# Fitting a minibinder to a Paenibacillus ester cyclase

A leucine sat on a loop of the target, offering a greasy side chain to one of the binder's helices. The target was an ester cyclase from an unclassified Paenibacillus, possibly a single domain of it, and its partner was a 77-residue minibinder.

Target sequence: MQKEPMIGPSGYLSIIHMMRSGFSDIQWTVKELVAEGDLIAAHFVMKGTQDGEFLGFPPTSKKIEVKAMNFYRISNGQIIEEYGQPDMLGLLQQIGAIPKA

Starting binder: NNELVSDEEKLQIQFILKPAIKKLKVSEKTKKKLFKKLKKAKTKKEFYKVVEAIEKASKKPSLALKILISVVRQLLQ

In silico complex, binder last:
């Protein structure tokens, strides 16, 4: 019997929950999706408006459009592993939290 | 790592790390020491040492702090 991560109030943190708290209108658009066995690889674009605090930065009302690539491993209908490379540098630049290059 | 960080990258790193240091659950003396180290840093090696000092001081870093640190490491690559 495989161990599964806790699902519920005390278990599992994800970038998705943080994104929703800072960007209540956040939408994910899947650009590419590949599945093999228990692995899912997803390339998606996230769009939203910063209407809440995010990463300690106050709301700016600015819109974002950022790319992300995530790998998920699924077991018994649950995500047990998540690896991601979201463009957080680009996000911080788009909301004006740091100067643009 | 002895490579100088550009003025532009230095500004970006400081904008990320100053608020991160302010939110640490550590003494004001420790925050002041970290701010001084950040202000003095000029090379990639020195900025990596600032990041390491922040990580050591935080002990149990939040997800937000981990993300901000990863952005800084990306800038230093």
């Amino acid at each position: 019997m495989q161990k599964e991560p806790m699902i519920g109030p005390s278990g599992y943190l994800s970038i998705i929950h943080m994104m929703r708290s800072g960007f209540s209108d956040i939408q994910w658009t899947v650009k590419e999706l590949v599945a093999e066995g228990d692995l899912i690889a997803a390339h998606f674009v996230m769009k939203g408006t910063q209407d809440g605090e995010f990463l300690g930065f106050p709301p700016t009302s600015k819109k974002i459009e950022v790319k992300a690539m995530n790998f998920y491993r699924i077991s018994n209908g649950q995500i047990i592993e998540e690896y991601g490379q979201p463009d957080m540098l680009g996000l911080l630049q788009q909301i004006g939290a740091i100067p643009k290059a | 790592n002895n490579e100088l960080v550009s003025d532009e990258e230095k500004l970006q790193i400081q904008f990320i790390l100053k608020p991160a240091i302010k939110k640490l659950k550590v003494s004001e003396k420790t925050k002041k020491k970290l701010f001084k180290k950040l202000k003095k840093a000029k090379t990639k090696k020195e900025f990596y040492k600032v990041v390491e000092a922040i990580e050591k001081a935080s002990k149990k870093p939040s997800l937000a702090l981990k993300i901000l640190i990863s952005v800084v490491r990306q800038l230093l690559q």

Every structure and every effect on binding described here was computed rather than measured.

At the start, binder helix 4 lay against that leucine, L55, and the target's helical residues M18, M88, L89 and L92. Binder helix 1 met the loop residues I98 and P99 near the target's C terminus, while its K23 formed a salt bridge with target E53. Each mutant was made from, and compared with, the best design so far, called the parent.

## Helix 4 and the patch around target L55

Due to I67V, the predicted interaction was reinforced. Like the isoleucine before it, the binder's valine rested against target L55 and M88. Being one carbon smaller, it may have fitted more comfortably, although the unchanged contacts did not explain the gain. This mutant became the parent.

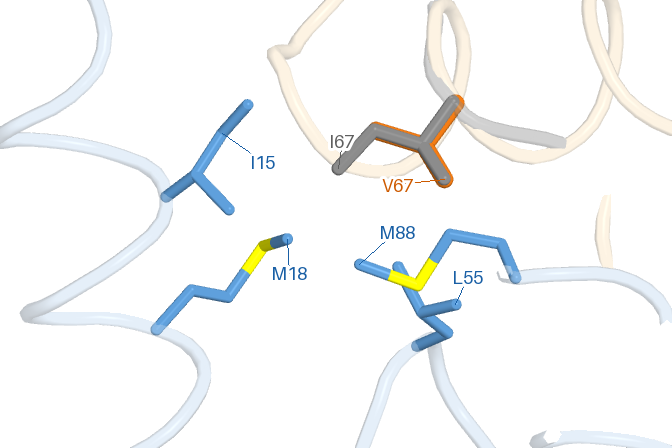
Binder I67V beside target I15, M18, L55 and M88, with the old side chain in gray, the new one in orange and target residues in blue. Only one of the repeated predictions is pictured each time, with dashes for its possible hydrogen bonds; a bond that most other predictions lack is treated as absent in the text.

Incorporating A64I and V67W sharply reduced predicted affinity. In the parent, both small side chains touched target L55, and V67 also reached target M88. The mutant could not be placed reliably on the target. Extra bulk may have crowded this face of helix 4, but neither substitution could be blamed alone, and both were dropped.

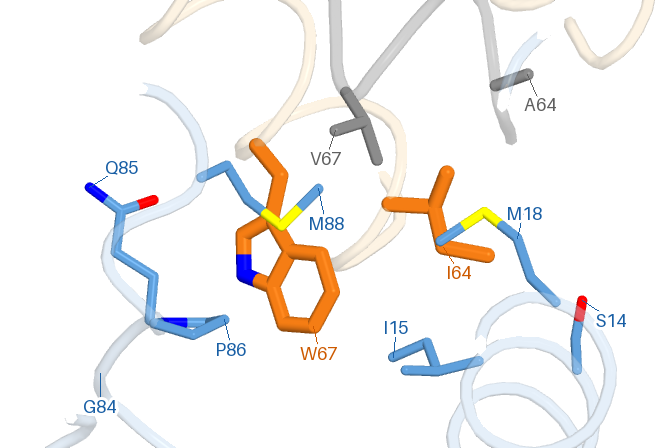
Binder V67W and A64I with target residues including S14, I15, M18, Q85 and M88.

It would seem that L68I left modelled affinity far lower. The binder's leucine had leaned on target L55, whereas isoleucine yielded no dependable complex. The two are equal in size and similarly hydrophobic, which suggested that shape mattered: isoleucine branches next to the backbone, leucine one carbon farther out.

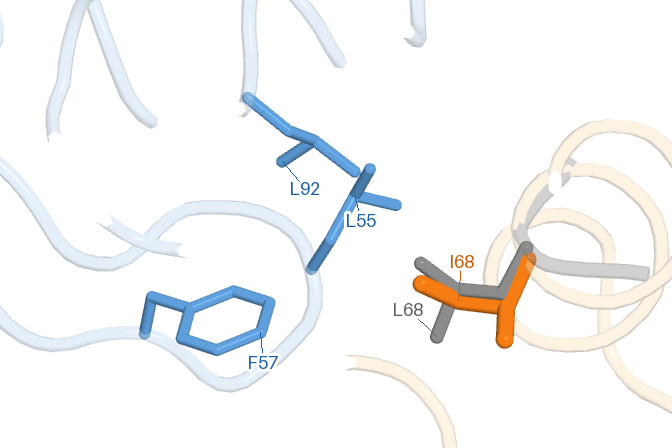
Binder L68I near target L55, F57 and L92.

## Along the length of helix 4

With Q74W, expected affinity for the target decreased steeply. The glutamine, near the end of binder helix 4, had lain against target L89, and with tryptophan no clear binding arrangement emerged. A hydrophobic neighbor might seem to invite an aromatic ring, but this position may have needed a polar tip.

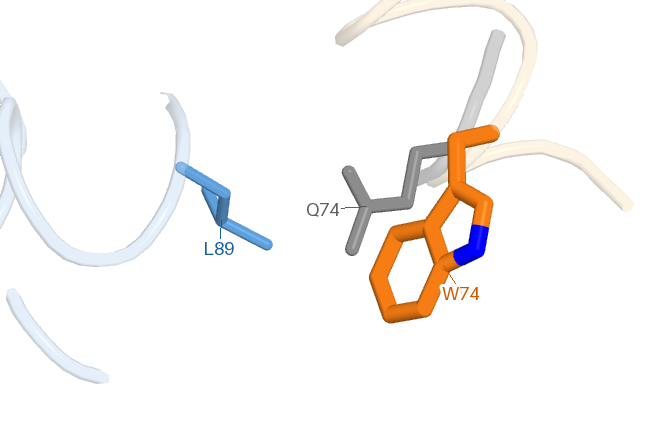
Binder Q74W, laid onto the parent's pose, beside target L89.

The L68K mutant's predicted affinity sank far below the parent's. The binder gave up the leucine that met target L55, and its placement became uncertain. Lysine's charge would be costly against a nonpolar surface. Together with the isoleucine result, this implied that both the shape and the greasiness of leucine counted.

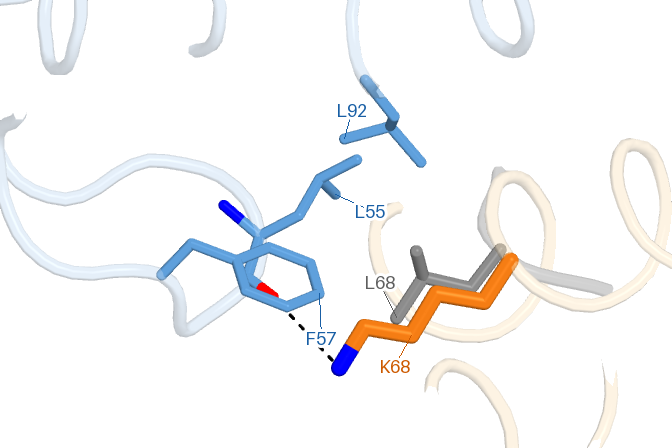
Binder L68K with target L55, F57 and L92.

The K66Q mutant seemed, in the predictions, to bind about as strongly as the parent. Neither lysine nor glutamine at this helix 4 position kept a lasting contact with the target, which probably explained why removing the charge mattered so little. The parent retained K66.

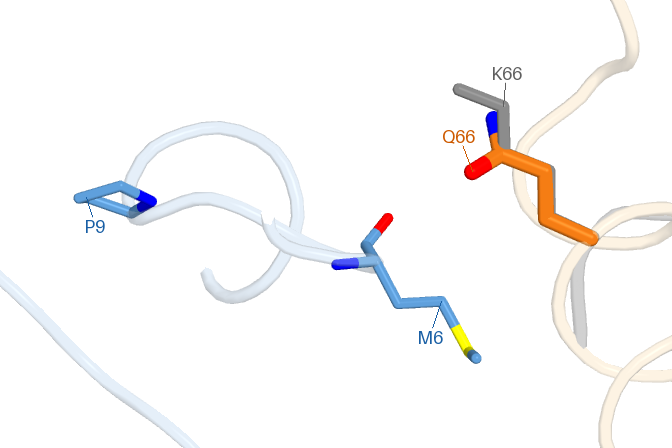
Binder K66Q with target M6 and P9.

Due to Q74M, the modelled interaction was badly undermined. The binder's glutamine had touched target L89, but the methionine mutant found no convincing position on the target. Methionine is flexible and close to glutamine in size, so bulk alone was an unlikely explanation. Both replacements at 74 removed a polar amide, though the contact with L89 did not reveal why that should matter.

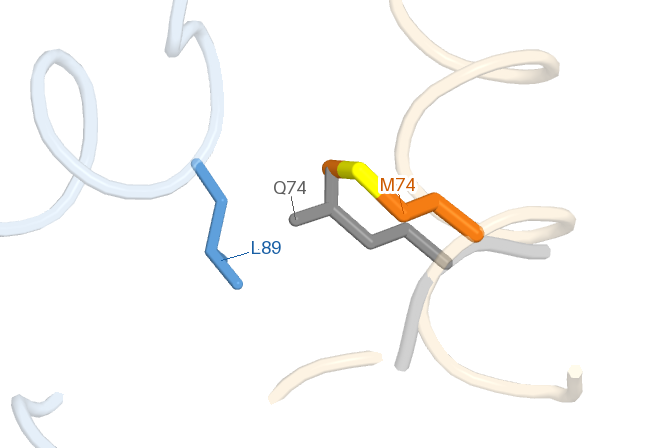
Binder Q74M next to target L89.

## Helices 1 and 4 across the site

Incorporating F15Q and V67I boosted predicted affinity. On binder helix 1, phenylalanine had pressed against target I98 and P99, while glutamine only grazed those residues, F57 and A97. On helix 4, the restored isoleucine kept target L55 and M88 and added M18. Binder S70 also gained a hydrogen bond to target Q85.

Since valine had earlier been preferred at 67, the better residue there may have depended on its surroundings, or F15Q may have outweighed a cost of the reversal. Their contributions could not be separated, and both passed into the new parent.

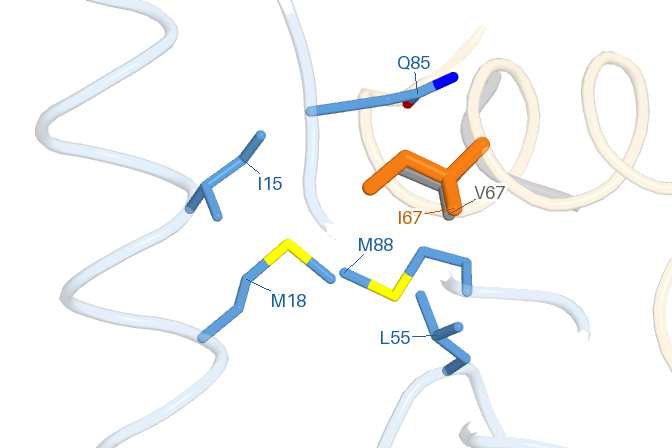
Binder V67I among target I15, M18, L55, Q85 and M88.

It appeared that P19W with A64G left computed affinity much lower. Binder P19, in helix 1, had sat against target F57, and A64, in helix 4, had brushed target M18 and L55. The mutant gave no trustworthy complex. Tryptophan could have crowded the target loop, or glycine could have loosened helix 4, and the pair was discarded.

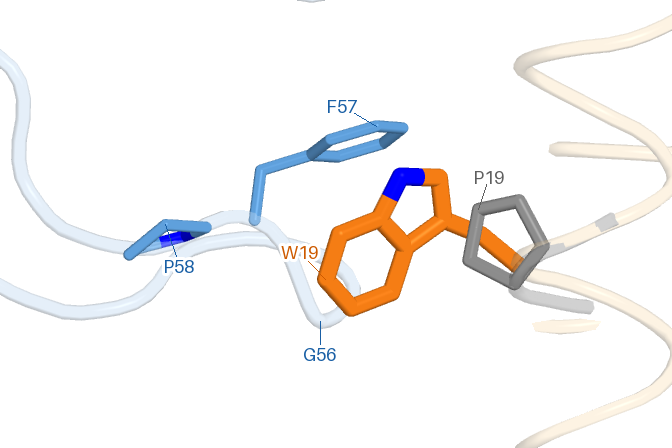
Binder P19W beside target G56, F57 and P58.

In the case of L75W, predicted affinity fell a long way. The tryptophan on binder helix 4 kept leucine's contact with target L89, reached I98 and P99, and hydrogen-bonded to the P99 backbone. However, the binder shifted. Its Q12 lost a hydrogen bond to that same backbone, its P19 left target F57, its I16 traded target L92 for F57, and its V71 picked up target I98. The new contacts apparently did not repay the disruption along helix 1.

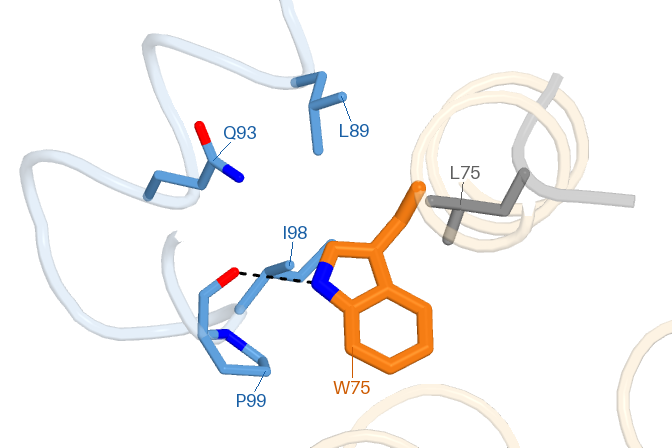
Binder L75W with target L89, Q93, I98 and P99.

## The middle of helix 4

The expected affinity of the mutant carrying L68I and S70L dropped far below the parent's. Binder L68 had contacted target L55, and S70 had hydrogen-bonded to target Q85, which a leucine side chain cannot do. No reliable bound structure emerged. L68I had already been damaging in an earlier parent, so the result said little about S70L itself.

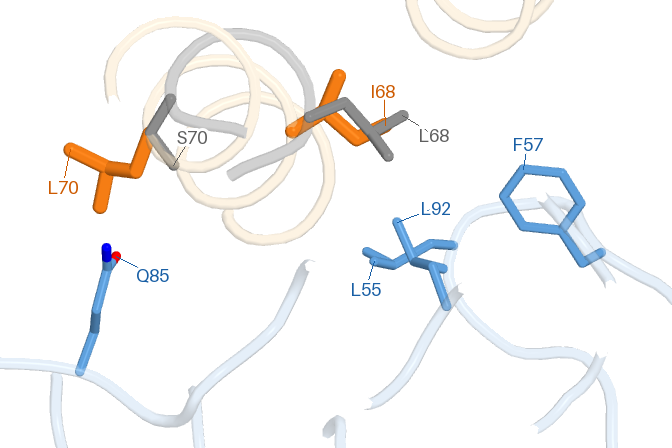
Binder L68I and S70L with target L55, F57, Q85 and L92.

It seemed from the modelling that the V71F mutant bound much less strongly than the parent. The binder's valine had nestled among target M88, L89 and L92, and phenylalanine left the binding geometry unresolved. The likeliest reading was that this hydrophobic hollow had no room for a ring.

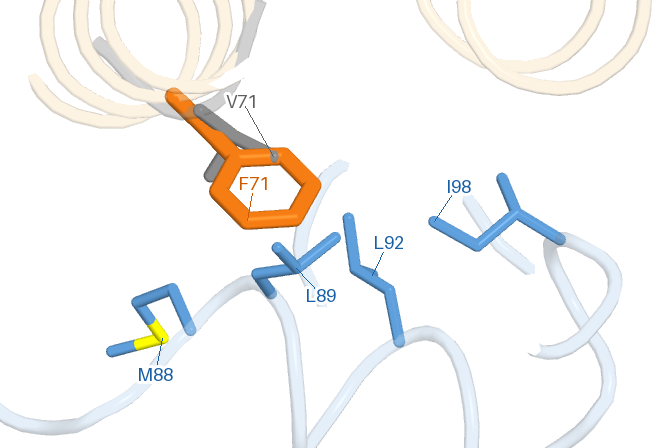
Binder V71F, overlaid on the parent's pose, with target M88, L89, L92 and I98.

## Helix 1 and the target's C terminus

Thanks to E8V, the computed interaction was strengthened. The glutamate, early in binder helix 1, had rested on the target's last residue, A101, whereas valine only skimmed K100 and A101. Lighter contact did not explain the improvement, although removing a negative charge near the end of the target chain may have helped. V8 was carried into the new parent.

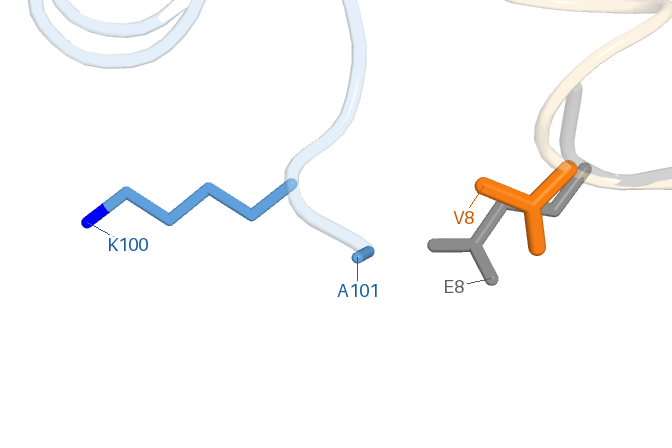
Binder E8V beside target K100 and A101.

Incorporating Q14E and E52K did not appreciably alter predicted affinity. These binder positions, in helices 1 and 3, had no persistent contact with the target before or after. Elsewhere, binder V8 settled onto target A101 and binder V71 onto target L92, while binder P19 lost target F57. Those changes may have cancelled out, and the parent was kept.

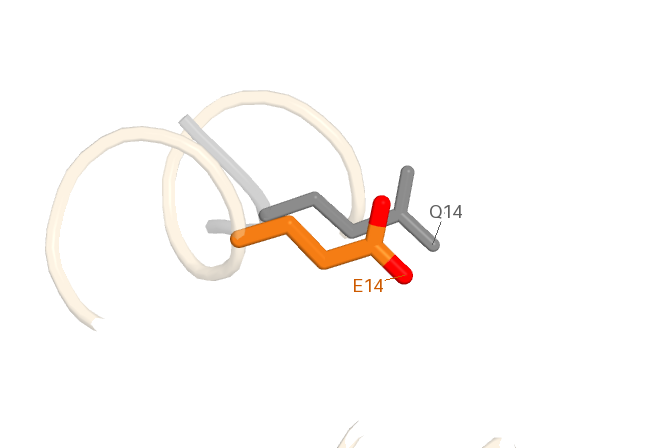
Binder Q14E, with no target residue close enough to be drawn.

## The surface around target M88

It would seem that I67E left predicted affinity far lower. The binder's isoleucine had been surrounded by target I15, M18, L55 and M88, and glutamate produced no credible docked arrangement. Burying a carboxylate there would probably have stripped away its water without supplying a polar partner.

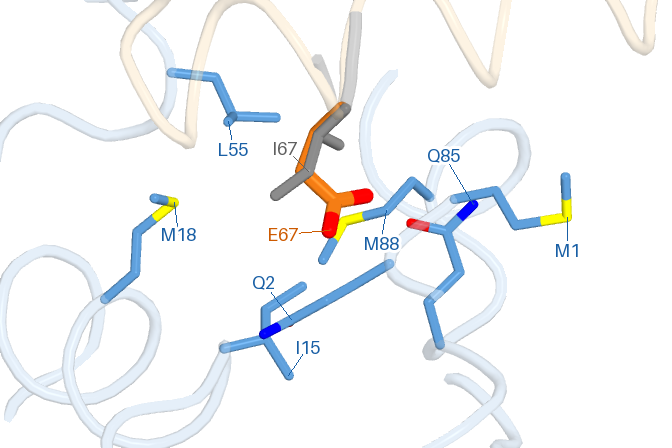
Binder I67E, laid onto the parent's pose, with target residues including I15, M18, L55 and M88.

With P19Y and V71L together, expected affinity decreased greatly. Binder P19 had met target F57, and binder V71 had met target M88 and L89, but the mutant's position could not be established. Both substitutions enlarged compact residues, echoing the earlier losses involving these positions, though either or both could have been responsible.

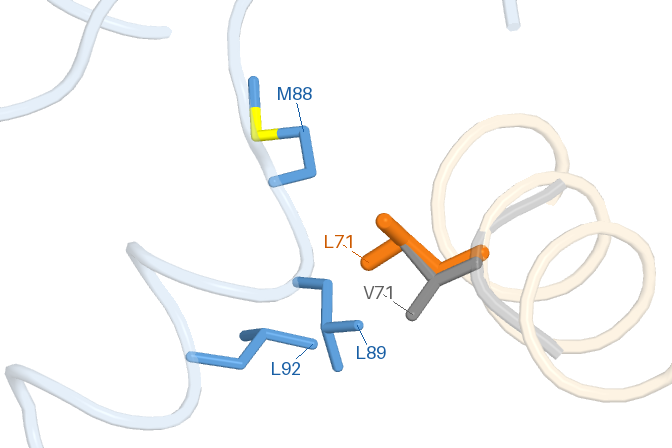
Binder V71L, superimposed on the parent's pose, with target M88, L89 and L92.

## The interface as a whole

The best design overall was the parent produced by E8V. It differed from the start only by E8V and F15Q, because position 67 had returned to isoleucine. It was predicted to bind far better than the starting design, with a confidently modelled interface.

Final binder: NNELVSDVEKLQIQQILKPAIKKLKVSEKTKKKLFKKLKKAKTKKEFYKVVEAIEKASKKPSLALKILISVVRQLLQ

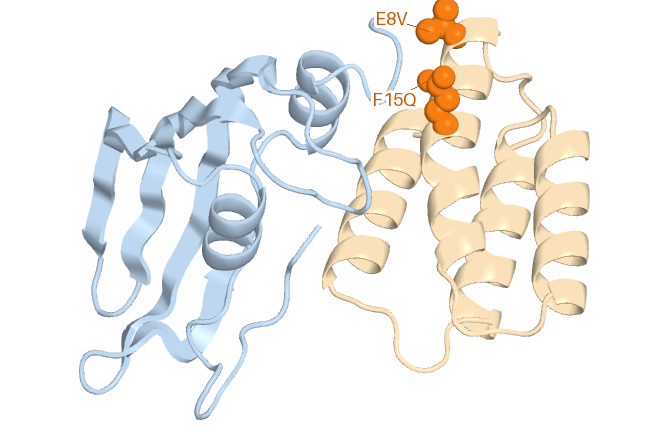
The final complex, with the target in pale blue, the binder in pale orange and the side chains changed by E8V and F15Q as orange spheres.

The predictions favored a closely fitted, largely aliphatic face on binder helix 4. That meant isoleucine or valine at 67 against target L55 and M88, leucine at 68 against target L55, and a compact valine at 71 against target M88 and L89. Binder L63 covered target M18, while glutamine at 74 and leucine at 75 were preferred beside target L89.

On helix 1, the favored design placed L11, Q12, Q15 and I16 along target I98 and P99, with Q12 hydrogen-bonding to the P99 backbone. It kept a small proline at 19 against target F57 and a lysine at 23 opposite target E53. Valine was preferred to glutamate at 8, while the support for glutamine at 15 came only alongside isoleucine at 67.

The predictions argued against charge at binder position 67 or 68, isoleucine at 68, hydrophobic replacements at 74, and aromatic rings at 71 or 75. Paired substitutions also cast doubt on extra bulk at 19, 64 and 67. Charge changes away from the interface made little difference, and larger hydrophobic side chains within it usually came with much weaker predicted binding.